The target was a bacterial ComF family protein.

Target sequence: MLCFKCNNFSLFTFCSKCKKELLDFKIKRRIIEDKLVVYSFYEYSKIKKLLSHKHYLSGYFVLNNLAKFSLKRFDFCLEEKVNIIAVDDDIKSGYSHTSILAKHLQNKNAKALYSAIFKSKNISYKGKSKSFRKANKKGFYLVKKPKYPVILVDDILTTGSTLMQAYKMLKKEKIRVLFAVVLADVKD

Starting minibinder sequence: LLEELKEMYAEFQDLYDFVKERYDQDYEASQEGSTDQIEDNLRRDRNMMRKLRRILRILKAMIEAAQ

All structures and binding outcomes described here were predicted by computation, and none was measured in an assay.

The E21G variant was predicted to bind the target about as well as the starting design. In the binder's first helix, E21 only grazed target Q106 and Y114, and glycine kept a marginal contact with Y114. The glutamate therefore seemed to contribute little. The starting design remained the template, the best design so far and the basis for the next mutation.

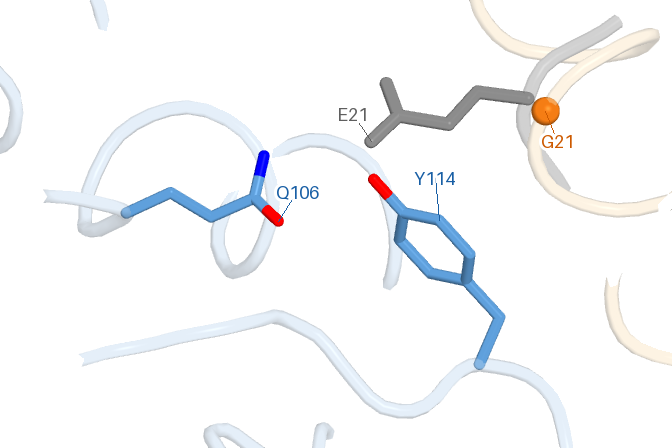
Binder mutation E21G beside target Q106 and Y114, with the old side chain in gray, the new residue in orange and the target residues in blue. The close-ups each come from a single predicted structure, whose polar contacts are dashed; some don't hold up in repeat predictions, and the text doesn't count them.

With E4F in place, the binder had much the same computed affinity, and the template was unchanged. Near the start of the first helix, E4 lay against target L11, while phenylalanine reached both L11 and M1. Elsewhere, binder D14 gained polar contacts and binder M48 lost its contact with target Y95. The extra nonpolar surface brought no evident net benefit.

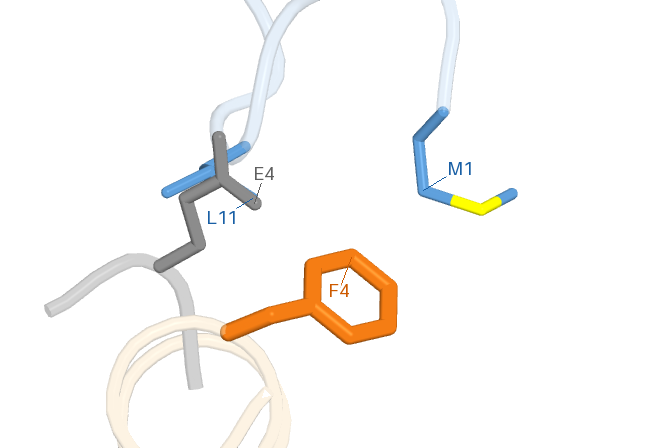
Binder mutation E4F with target M1 and L11.

After R22L, the binder was predicted to bind more tightly, and this variant became the template. Both side chains rested against target Y114 from the first helix. Leucine may have suited the aromatic ring better because it offered a nonpolar surface without bringing a charge into the interface. Contacts also shifted farther away, so the cause was uncertain: binder F12 met target L57, for example, while binder D14 lost its salt bridge to target K68.

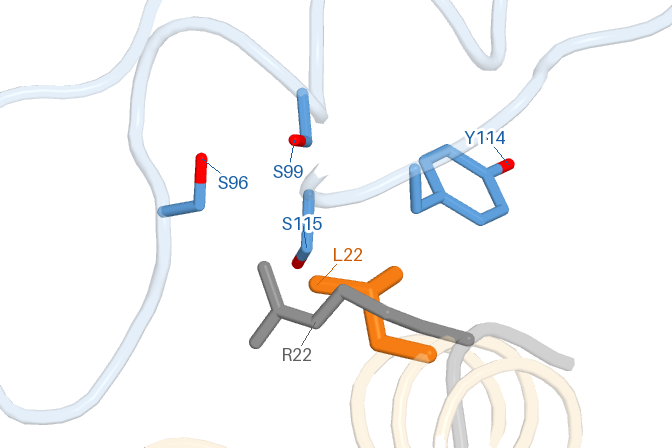
Binder mutation R22L among target S96, S99, Y114 and S115.

The binder bearing E11D and F18A underperformed the template in predicted binding and was set aside. Binder position 11 touched target F61 with either acidic residue. In the middle of the first helix, however, F18 had fitted against target Y60, S99, I100 and K103, and alanine reached only K103. Loss of the ring was the likelier cause, although the two mutations were not tested separately.

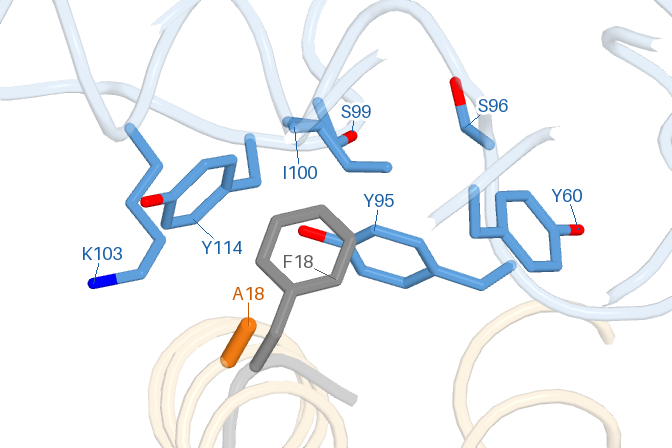
Binder mutation F18A among target residues including Y60, S99, I100 and K103.

Together, E11G and E21D strengthened the modelled interaction with the target, and both were carried into the template. Binder E11 had leaned on target F61, whereas glycine scarcely reached Y60 and F61. In the preceding template, binder E21 had lain against target Y114 and formed a hydrogen bond with it, whereas aspartate only brushed it. These reduced contacts did not explain the gain. Removing a carboxylate from beside an aromatic patch may have helped, but neither mutation could be credited alone.

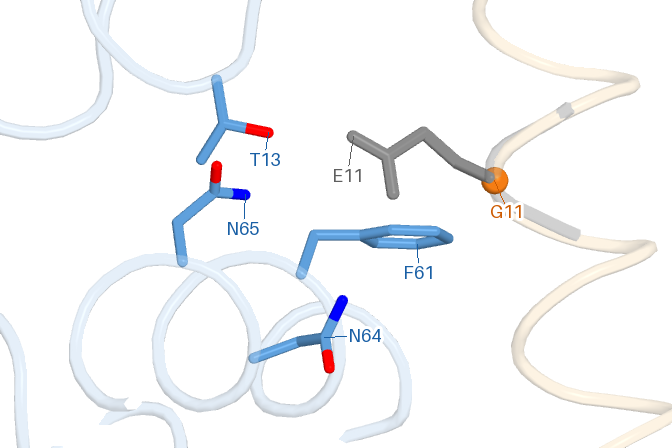
Binder mutation E11G near target T13, F61, N64 and N65.

Introducing S30A left the binder's predicted affinity about where it was, and the template kept its serine. Neither residue made a lasting contact with the target from this site late in the first helix. Alanine generally favors a helix more than serine does, but no advantage was apparent here.

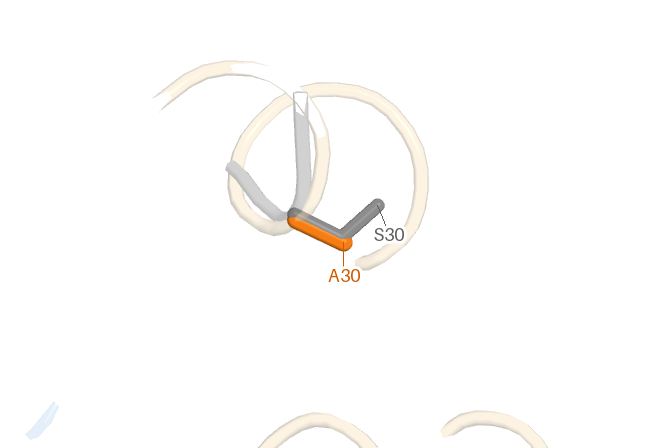
Binder mutation S30A, with no target residue close enough to be drawn.

The A29R variant was computed to bind about as well as the template and was not retained. Alanine and arginine both lay against target K144, so the longer side chain found no new partner. Its positive charge carried no evident penalty either, perhaps because two flexible side chains could hold their charged tips apart.

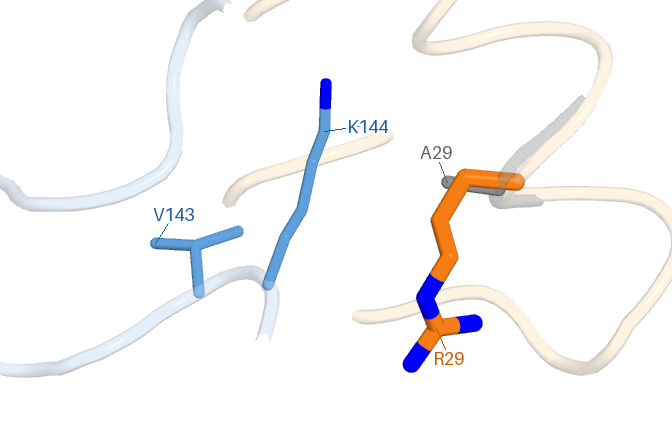
Binder mutation A29R beside target V143 and K144.

With F18H in place, the binder was expected to bind much as before, and the template stood. Histidine lost the phenylalanine's contact with target Y60 but preserved those with S99, I100, K103 and Y114, and it added a hydrogen bond to S99. A smaller, more polar aromatic ring thus appeared able to serve at this site, which mixed polar and nonpolar groups.

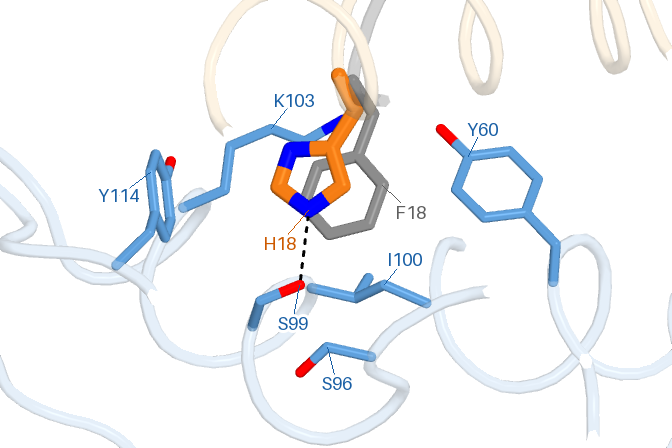
Binder mutation F18H among target Y60, S96, S99, I100, K103 and Y114.

After L15S, the binder was predicted to bind more loosely, and the mutation was dropped. Leucine and serine both touched target Y60 from the first helix, so the contact partners alone did not account for the decline. Serine presumably covered less of the aromatic surface and placed a hydroxyl where a nonpolar group was preferred.

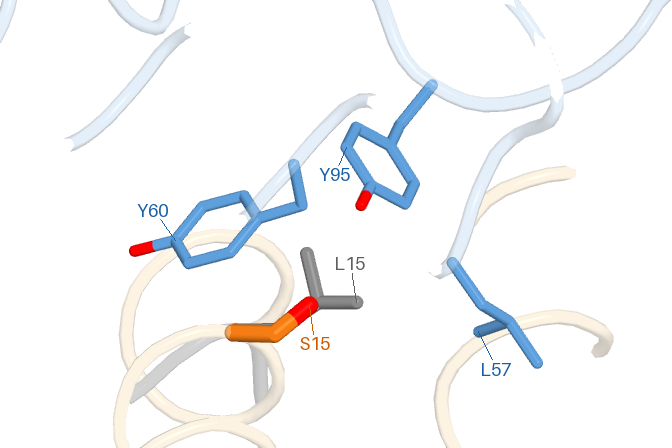
Binder mutation L15S with target L57, Y60 and Y95.

The binder bearing F12Y performed like the template in the predictions and did not replace it. Tyrosine sat against target L57 and F61, just as phenylalanine had. The shared ring seemed to be what this hydrophobic patch recognized, and the added hydroxyl was tolerated without forming a hydrogen bond to the target.

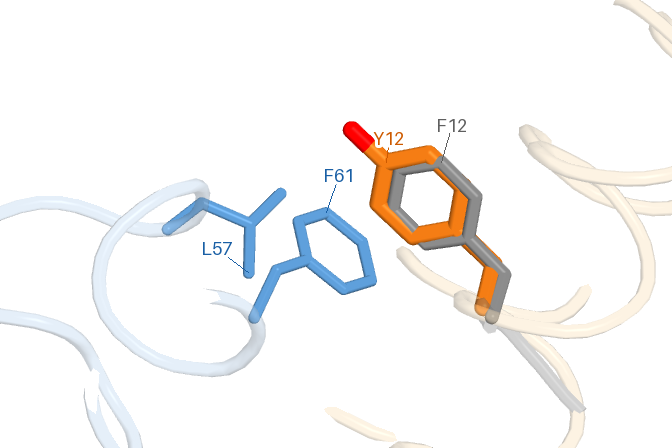
Binder mutation F12Y beside target L57 and F61.

Combining G11V with F12V weakened the computed interaction, so the template was kept. Valine at binder position 11 made a fuller contact with target F61 than glycine had. Valine at position 12, however, held no stable contact, where phenylalanine had spanned target L57 and F61. The shorter reach was a plausible cause, but two adjacent β-branched residues could also have made the helix less favorable, and the effects could not be separated.

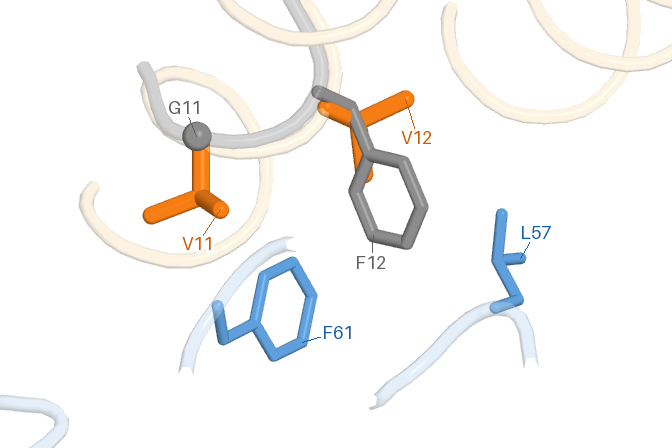
Binder mutations G11V and F12V with target L57 and F61.

Introducing D21F lowered the binder's predicted affinity, and aspartate stayed in the template. Phenylalanine settled against target Y114, which aspartate had hardly reached. Meanwhile, binder E4 lost contact with target L11, and binder D14 lost its hydrogen bond to target N64 and its salt bridge to target K103. A bulky ring at the edge of the interface may have shifted the way the whole helix sat, outweighing the local gain in contact.

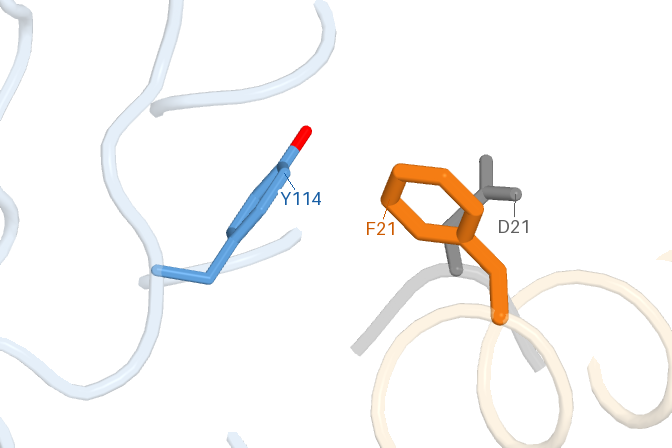
Binder mutation D21F beside target Y114.

The D14A variant was predicted to bind about as well as the template and was not carried forward. Binder D14 had formed hydrogen bonds with target Y60 and N64 and a salt bridge with K103, while alanine kept only the packing against Y60. Those polar bonds may have done little more than repay the cost of stripping water from the carboxylate. The result also suggested that losing D14's bonds was not enough to explain the outcome of D21F.

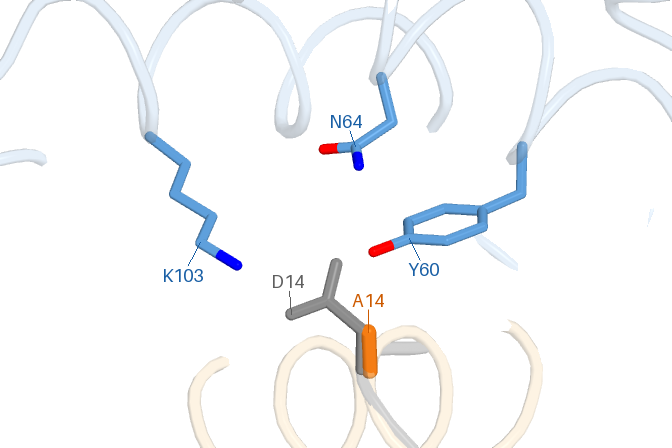
Binder mutation D14A among target Y60, N64 and K103.

With L15F in place, the binder was expected to bind better, and the variant became the template. Leucine had rested only on target Y60, whereas phenylalanine engaged L57, Y60, F61 and Y95. Nearby, binder F12 gave up target L57 and, along with binder M8, met the target's own F12. The larger ring probably filled this mostly aromatic site more completely, a reading consistent with the poorer result for serine.

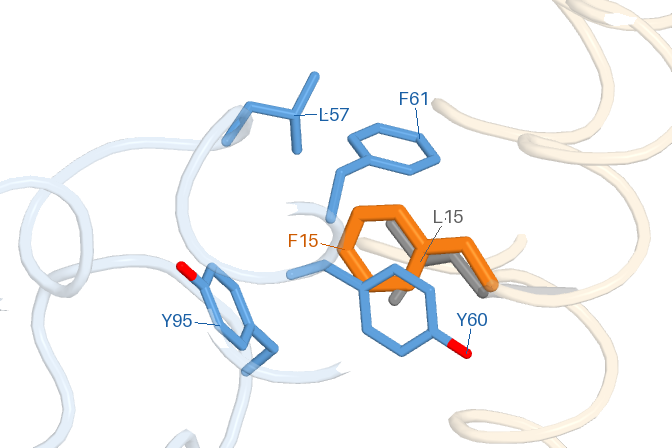
Binder mutation L15F among target L57, Y60, F61 and Y95.

After D21E and Q25M, modelled binding was much as before, and the template did not change. Glutamate at binder position 21 restored a closer contact with target Y114. Binder Q25 had formed hydrogen bonds with the backbone of target A112 and Y114. Methionine gave these up but stayed against Y114 and added L113. Extra packing may have offset the lost bonds, though the pair did not reveal what each mutation contributed.

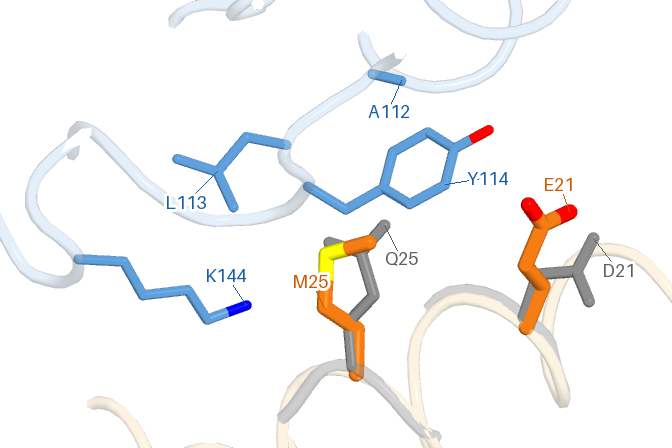
Binder mutations Q25M and D21E with target A112, L113, Y114 and K144.

The binder bearing F18I and N41Q fell far below the template in predicted binding and was set aside. Isoleucine kept contact with target Y60 and K103 but lost S99 and I100. In the binder's second helix, N41 had lain against target F118, while glutamine only skimmed S115, V143 and K144. Read alongside the alanine and histidine variants, this suggested that binder position 18 needed a flat ring more than hydrophobicity alone. N41Q, however, could have caused some or much of the large loss.

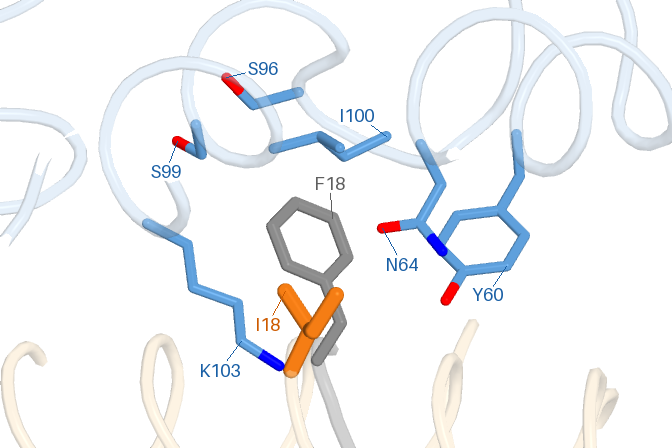
Binder mutation F18I among target Y60, N64, S96, S99, I100 and K103.

The best design overall carried E11G, L15F, E21D and R22L. It was predicted to bind far better than the starting design, and its interface was modelled with confidence.

Final minibinder sequence: LLEELKEMYAGFQDFYDFVKDLYDQDYEASQEGSTDQIEDNLRRDRNMMRKLRRILRILKAMIEAAQ

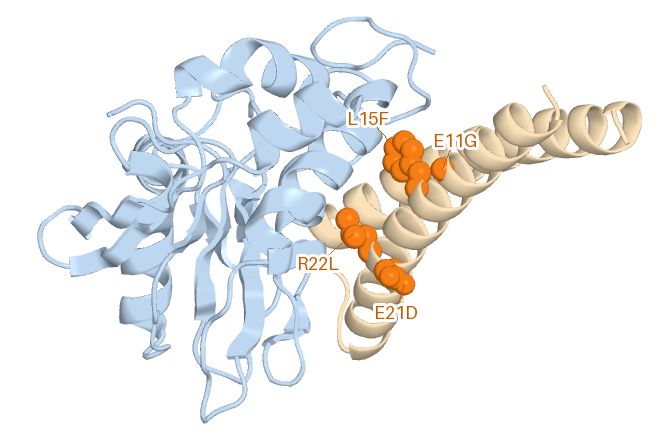
The whole final complex, with the target in pale blue, the binder in pale orange and the side chains that differ from the start as orange spheres.

Against this target, the predictions favored a row of aromatic side chains at binder positions 12, 15 and 18, along one face of the first helix. Position 12 accepted phenylalanine or tyrosine against target F61. Position 15 did best with phenylalanine among target L57, Y60, F61 and Y95, and position 18 accepted phenylalanine or histidine against target S99, I100 and K103. Farther along, leucine was preferred to arginine at binder position 22, beside target Y114. Glycine at binder position 11 and aspartate at 21 were favored as a pair.

The second helix completed the modelled interface. Binder Q37, I38 and N41 covered the patch formed by target F118, Y141 and V143, while binder R44 and M48 met the surface around target G94. Binder D26, in the first helix, formed a salt bridge with target K144. None of these binder residues was varied alone, so their side-chain preferences remained open.

The predictions were largely indifferent to the substitutions tried at binder positions 4, 14, 29 and 30, and to Q25M when paired with D21E. They disfavored a small polar residue at position 15 and a bulky ring at 21. They also disfavored every variant that replaced the ring at 12 or 18 with an aliphatic side chain, although each of those carried a second mutation. Overall, predicted binding appeared to depend more on fitting rings to the target's hydrophobic patches than on adding polar bonds or contacts at the rim.